Substitutions in a nanobody designed against a bacterial PIN domain

The starting design was a 112-residue nanobody that sat against a mostly helical face of a PIN domain-containing protein, gripping it with all three CDRs and a little framework. Both the structures and the verdicts on interface quality were computed, with no experiment behind them.

Target sequence: MKIYLDNCCFNRPFDDQLQLRILLESEAKLRIQENIRSGTFELVWSYILDYENSQNPFLERREQIIKWRRYSDKDIEENEEVLNIASMIMKHGIKKLDSLHLACAIEANTDYFLTTDDGVIKKAKYIKNIQIVDPIAFIKEVNI

Starting nanobody: EVQLVESGGGLVQAGGSLRLSCVASGITIGKRLMAWYRQPPGNERDWVATIIGSLTNYADSVKGRFTVSRDNAKNTLYLQMNSLEPEDTATYYCWDYYPGIWGQGTLVTVSS

The predicted pose of the binder on its target:
Amino acid sequence: MKIYLDNCCFNRPFDDQLQLRILLESEAKLRIQENIRSGTFELVWSYILDYENSQNPFLERREQIIKWRRYSDKDIEENEEVLNIASMIMKHGIKKLDSLHLACAIEANTDYFLTTDDGVIKKAKYIKNIQIVDPIAFIKEVNI
Amino acid sequence: EVQLVESGGGLVQAGGSLRLSCVASGITIGKRLMAWYRQPPGNERDWVATIIGSLTNYADSVKGRFTVSRDNAKNTLYLQMNSLEPEDTATYYCWDYYPGIWGQGTLVTVSS
């Protein structure tokens, strides 16, 4: 099973969310991480993940996220097909970076795109050939 | 051995322009994630610009005035700085994201 984690799925949710949602998201992320380390899930990496991580002003968080690159089985670089897919996704009103993330995941033949961005999830009906889910829904679906 | 060497700094009048160069050796720049940072006197390093593949981004303070680019034939990263202001005075560093290599820096001084 190949999975692509949007950048938000590497970080813990910020304060001021519902406490139950924070606990459930943290538990789901830990289970996903365990299955990446064990090789149960194939992690897809991309140049867009490197780009977003490089913009993080907190060095410790940058270094923690970079460590996940070593578990990836695919690392998608910029190419014409990625740019073309992203352009088509943007026509549905999805922002450029989100469209590039999705395009990389599609180019890698990823089964699941994991994100906590509700805006992307709401527009998932326009995106074919990949399942777009939040981490909690993912854990329930794959029963881990 | 991997090295990044910046050049092109100097003294310039406000409103002027400079082009900084960062020559890489021991690696091929290619599509790699590279960035420019600057350190104003007595302050911490601030992010200026990033380039990876065809994607670029800039700090709000330099948007529209600075342009990052690269020349793969010369294995060189550039920062074109236009409409310079005294607040742009700093030592400018180029940075290679992975494995995290810094150049030694080049000083830019903008006088009013």

Numbering is sequential along each chain, not an antibody scheme. In CDR2, Thr50, Ile52, Leu55 and Asn57 surrounded target Tyr51, while the binder's Ser54 hydrogen-bonded to target Glu78. CDR1's Leu33 lay against target Asp50 and Ser54, and framework Trp47 against target Gln55. From CDR3, Tyr97 and Tyr98 both reached target Ile66.

The first mutant changed asparagine 57 to glutamine and tyrosine 97 to asparagine, and ranked far lower than the start. Asn57 had hydrogen-bonded to target Tyr51 and Gln55, and Tyr97 to target Asn53 while covering Asp50, Ser54 and Ile66. No reliable pose emerged, but a longer amide and a missing ring could each have spoiled the fit.

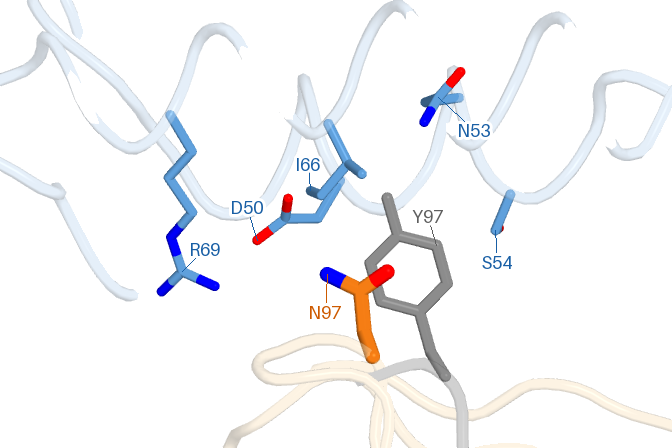
Tyrosine 97 to asparagine near target Asp50, Asn53 and Ile66, with the old side chain gray, the new one orange and the target blue. Throughout, dashed lines are the polar contacts of just the one model drawn; a bond that most other predictions lack is treated as absent in the text.

Threonine 50 to proline with tyrosine 97 to methionine was inferior by the score. Methionine kept the tyrosine's neighbors but not its hydrogen bond to target Asn53. Proline only rested against target Gln55, where threonine had made a hydrogen bond. New contacts elsewhere apparently did not compensate.

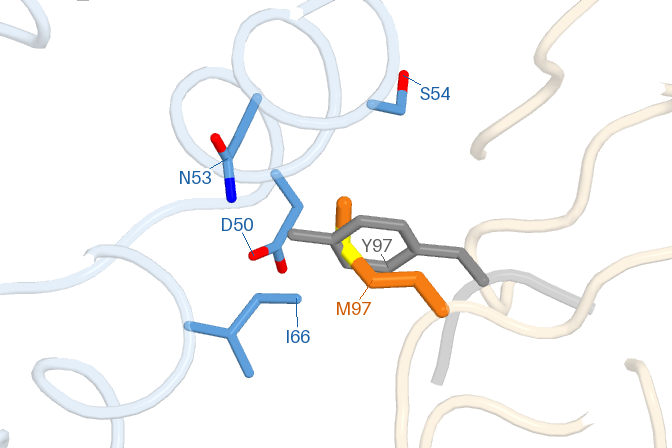
Tyrosine 97 to methionine beside target Asp50, Asn53, Ser54 and Ile66.

Combining glycine 53 to threonine, leucine 55 to tyrosine and tyrosine 98 to lysine was predicted to destabilize the complex severely. The binding mode became uncertain. Larger groups may have crowded target Glu78 and Tyr51, and lysine offered no ring for target Ile66.

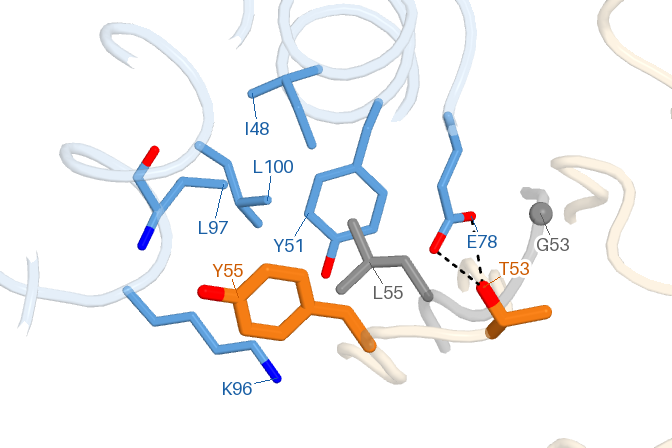
Leucine 55 to tyrosine and glycine 53 to threonine near target Tyr51, Glu78 and Leu100.

Threonine 50 to arginine, leucine 55 to tryptophan and tyrosine 97 to phenylalanine together ranked far lower. With no dependable pose, I could only suspect too much bulk around target Tyr51 or the loss of the binder's Tyr97 hydroxyl.

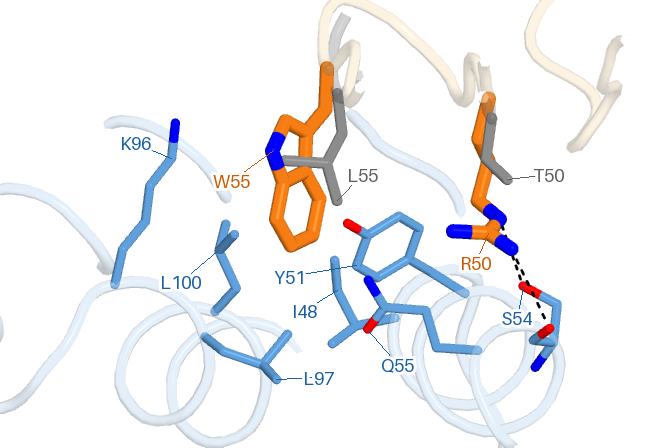
Leucine 55 to tryptophan and threonine 50 to arginine around target Tyr51 and Gln55.

With glycine 53 to lysine and asparagine 57 to arginine, the design was greatly inferior by the score and could not be placed with confidence. Lysine might have paired with target Glu78, but both long side chains went where compact ones had fitted, and arginine probably could not reproduce Asn57's hydrogen bonds.

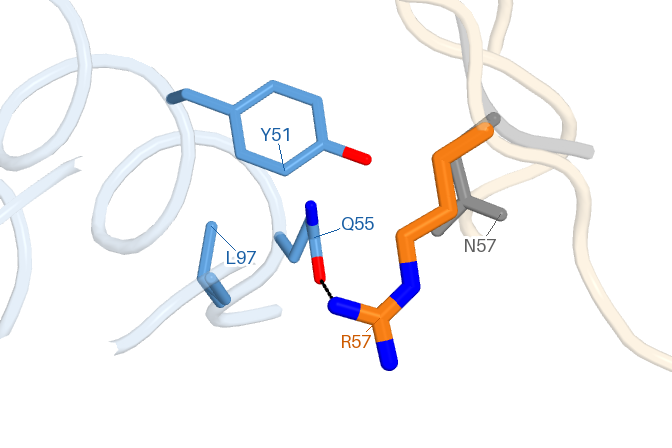
Asparagine 57 to arginine near target Tyr51 and Gln55.

The next mutant carried leucine 33 to serine, isoleucine 52 to phenylalanine and asparagine 57 to threonine, and ranked much lower. Its pose was unresolved. Serine would have covered less of target Asp50 and Ser54, and threonine may have fallen short of target Gln55, though no single substitution could be blamed.

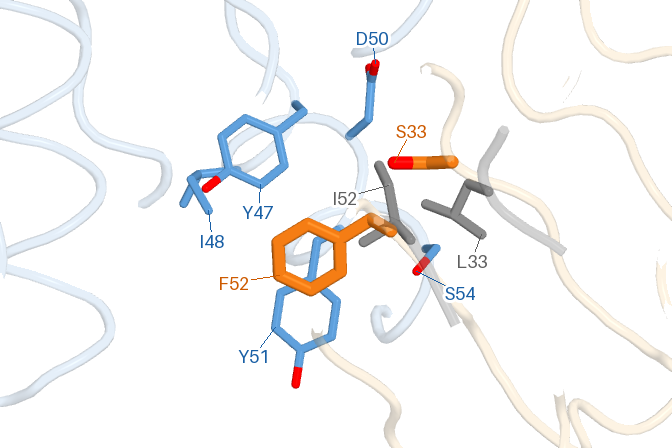
Isoleucine 52 to phenylalanine and leucine 33 to serine near target Tyr47, Asp50 and Tyr51.

Methionine 34 to leucine with glycine 53 to alanine was predicted to stabilize the complex, and became the current lead. Glycine had only grazed target Glu78, whereas alanine packed against both it and Tyr47, suggesting a methyl-sized gap. The binder's Tyr97 also reached target Arg62. Position 34 made no lasting contact, though its contribution was not tested separately.

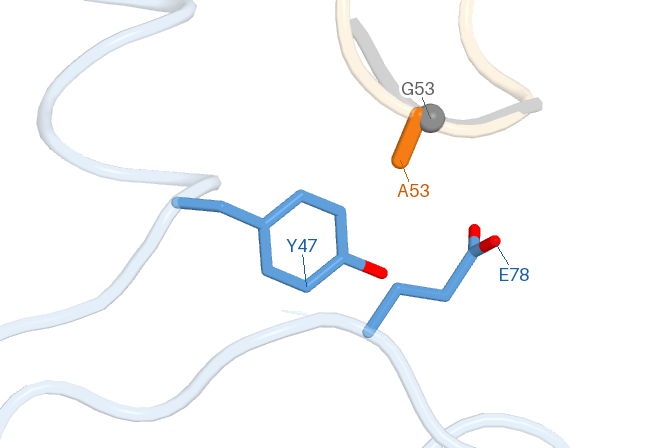
Glycine 53 to alanine beside target Tyr47 and Glu78.

Alanine 53 to valine plus leucine 55 to valine ranked far below the current lead, with no trustworthy pose. Branching at 53 may have overfilled the gap, as threonine might have earlier, while the shorter side chain at 55 may have pulled away from target Tyr51.

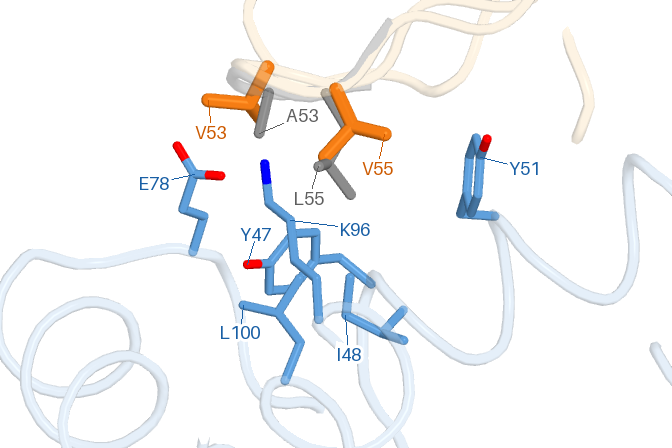
Leucine 55 to valine and alanine 53 to valine near target Tyr47, Tyr51 and Glu78.

Glycine 30 to serine, threonine 56 to serine and tyrosine 58 to valine proved superior by the score, and all three joined the current lead. Only position 56 brushed the target, at Tyr51, both before and after, so the effect was probably indirect. Framework Tyr37 gained hydrogen bonds to target Arg62 and the target's Ser54 backbone, and took over from Tyr97 in packing against Arg62.

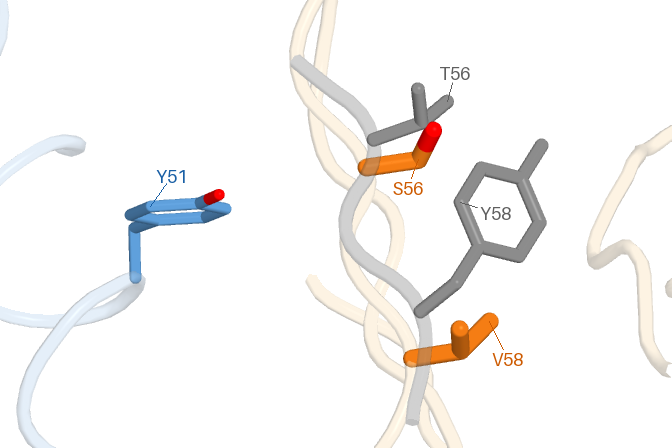
Threonine 56 to serine and tyrosine 58 to valine, with target Tyr51.

Pairing arginine 32 to serine with glycine 100 to aspartate was predicted to destabilize the complex sharply. Neither original residue had held the target. The aspartate approached the like-charged target Glu63, and the binder's Tyr37 lost its backbone hydrogen bond and its packing on target Arg62. Repulsion or altered loop shape might have contributed.

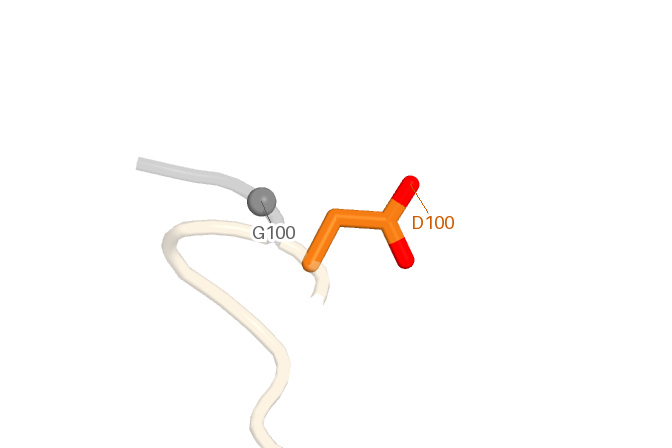
Glycine 100 to aspartate, with no target residue close enough to draw.

Arginine 32 to serine, isoleucine 52 to phenylalanine and proline 99 to arginine ranked about level with the current lead and were not kept. Phenylalanine met target Tyr47 and Tyr51 as isoleucine had, while positions 32 and 99 stayed clear. The binder's Tyr98 traded target Ile66 for a hydrogen bond to Asp50, and its Tyr37 and Asn57 lost some packing.

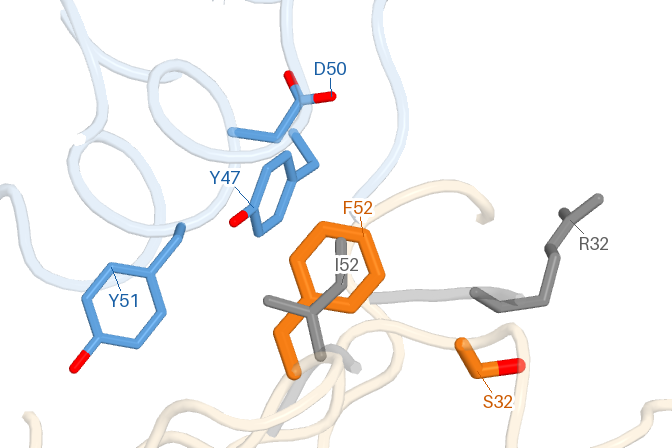
Isoleucine 52 to phenylalanine and arginine 32 to serine, with target Tyr47, Asp50 and Tyr51.

Lysine 31 to arginine alongside tyrosine 97 to glycine ranked lower. Arginine turned a glancing contact with target Glu77 into a salt bridge and hydrogen-bonded to the Glu78 backbone. Glycine, however, gave up all of tyrosine's contacts, including hydrogen bonds to target Asp50 and Asn53, and the binder's Trp95 and Tyr98 lost packing too. The central loss seemed to outweigh the peripheral gain.

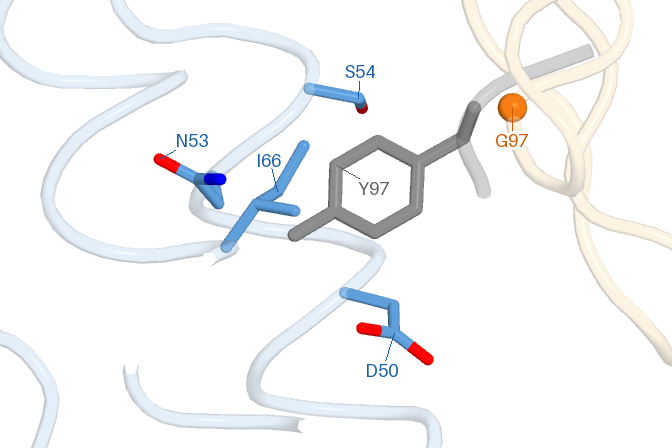
Tyrosine 97 to glycine beside target Asp50, Asn53, Ser54 and Ile66.

A mutant with isoleucine 52 to arginine, tyrosine 97 to histidine and tyrosine 98 to phenylalanine was far inferior by the score. Arginine formed a salt bridge with target Asp50, but left Tyr51 and approached the positive Arg69. Neither new CDR3 ring kept a steady contact, so aromatic character alone appeared insufficient here.

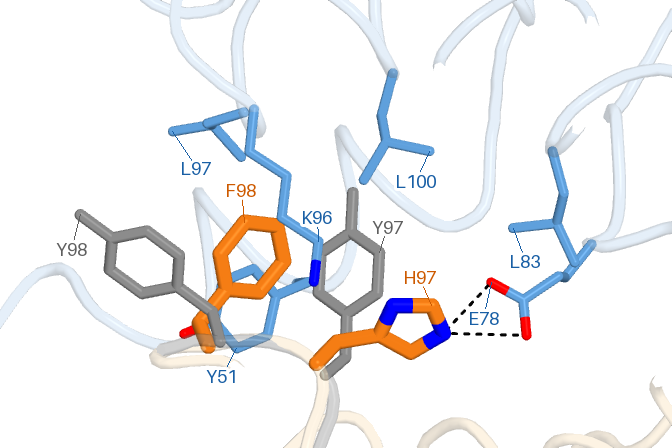
Tyrosine 97 to histidine and tyrosine 98 to phenylalanine, with the old binder laid onto the new pose near target Tyr51, Glu78 and Lys96.

Arginine 32 to serine and isoleucine 52 to phenylalanine, as a pair, ranked lower. Phenylalanine retained isoleucine's partners, but the binder's Asn57 stopped packing on target Tyr51, and Tyr98 on target Arg69. Comparison with the earlier triple suggested that arginine at 99 had helped in that setting, without touching the target.

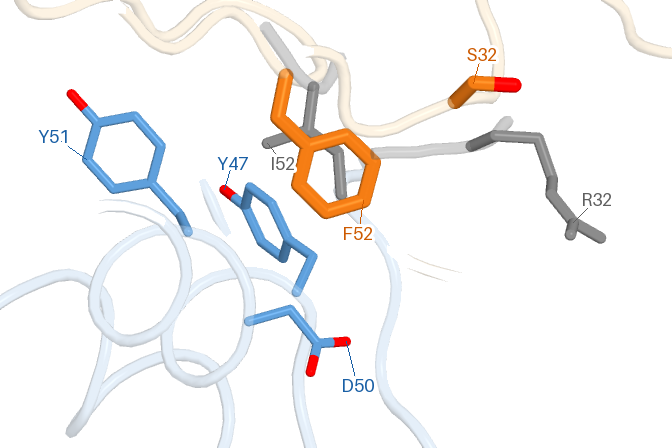
Isoleucine 52 to phenylalanine with arginine 32 to serine, near target Tyr47, Asp50 and Tyr51.

Isoleucine 52 to phenylalanine with glycine 100 to aspartate left the ranking essentially unchanged, so the current lead stayed. The binder's Asn57 again lost its packing on target Tyr51, perhaps displaced by the larger ring, while Tyr37 gained a hydrogen bond to the target's Asn56 backbone. The aspartate made no steady contact.

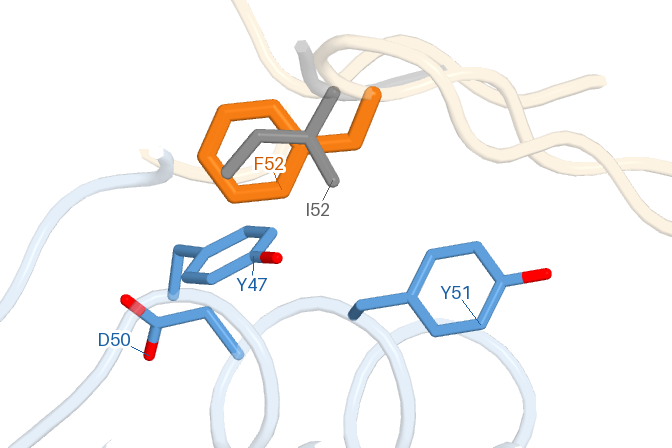
Isoleucine 52 to phenylalanine beside target Tyr47, Asp50 and Tyr51.

Isoleucine 29 to valine, added to isoleucine 52 to phenylalanine and glycine 100 to aspartate, was also about even by the score and was not retained. Position 29 stayed off the target, and the same contacts were traded. This time the aspartate lay near target Glu63 without an evident penalty, so repulsion alone was a poor explanation for the earlier drop.

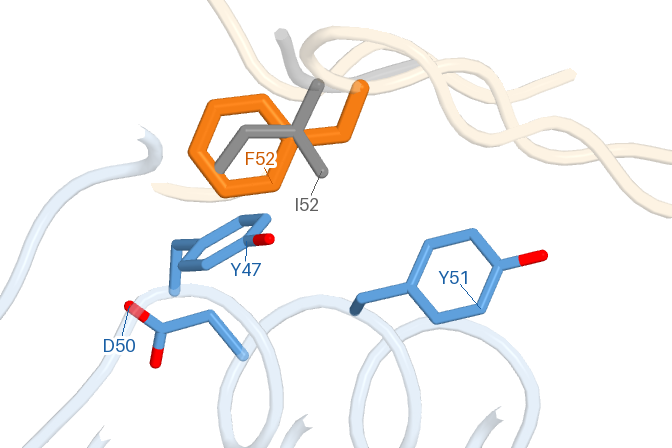
Isoleucine 52 to phenylalanine among target Tyr47, Asp50 and Tyr51.

Leucine 33 to asparagine with tyrosine 98 to threonine was predicted to destabilize the complex greatly. Asparagine hydrogen-bonded to the target's Asp50 backbone but let go of its Ser54, and threonine kept target Arg69 but lost Ile66. Small polar groups seemed poor replacements for broad nonpolar contact.

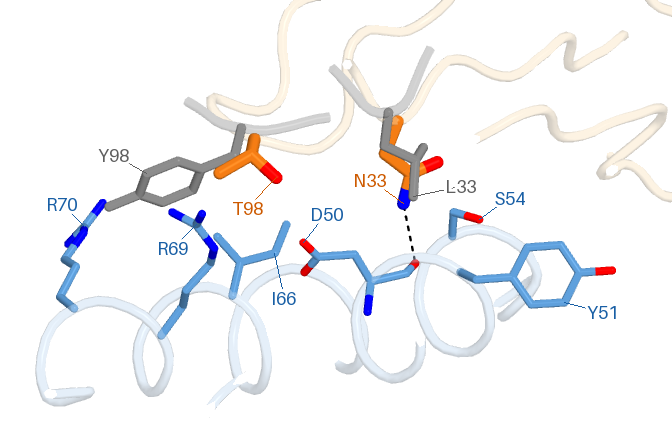
Leucine 33 to asparagine and tyrosine 98 to threonine near target Asp50, Ser54, Ile66 and Arg69.

The best design overall carried glycine 30 to serine, methionine 34 to leucine, glycine 53 to alanine, threonine 56 to serine and tyrosine 58 to valine. It ranked far higher than the start, with moderate confidence in its predicted interface.

Final nanobody: EVQLVESGGGLVQAGGSLRLSCVASGITISKRLLAWYRQPPGNERDWVATIIASLSNVADSVKGRFTVSRDNAKNTLYLQMNSLEPEDTATYYCWDYYPGIWGQGTLVTVSS

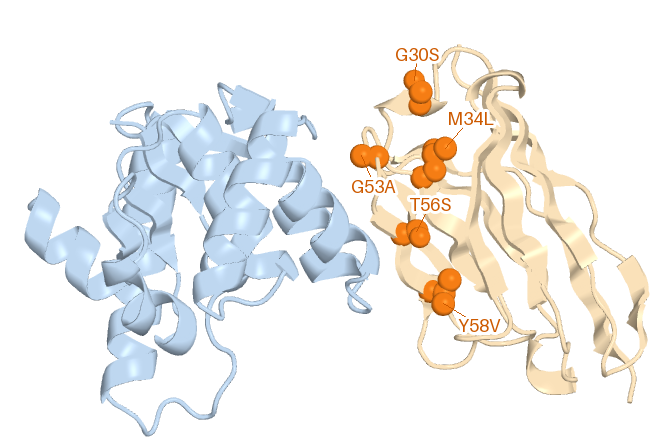
The final complex, with the target pale blue, the binder pale orange and side chains that differ from the start as orange spheres.

Since substitutions always came in groups, the lessons are inferences. Around target Tyr47 and Tyr51, the predictions favored closely fitted nonpolar side chains on the binder: Ile52, Leu55 and the small Ala53, with phenylalanine at 52 tolerated at best. They favored compact hydrogen-bonding residues alongside, with the binder's Thr50 meeting target Ser54, its Asn57 meeting Gln55 and its Ser54 meeting Glu78. Across target Asp50, Asn53, Ser54, Arg62 and Ile66, they favored Leu33, Trp95 and tyrosines at 37, 97 and 98, with Tyr37 and Tyr97 supplying hydrogen bonds as well as packing. They argued against anything larger than alanine at 53, replacing Leu55 or Asn57, small polar residues at 33, and giving up either CDR3 tyrosine, even alongside a new salt bridge.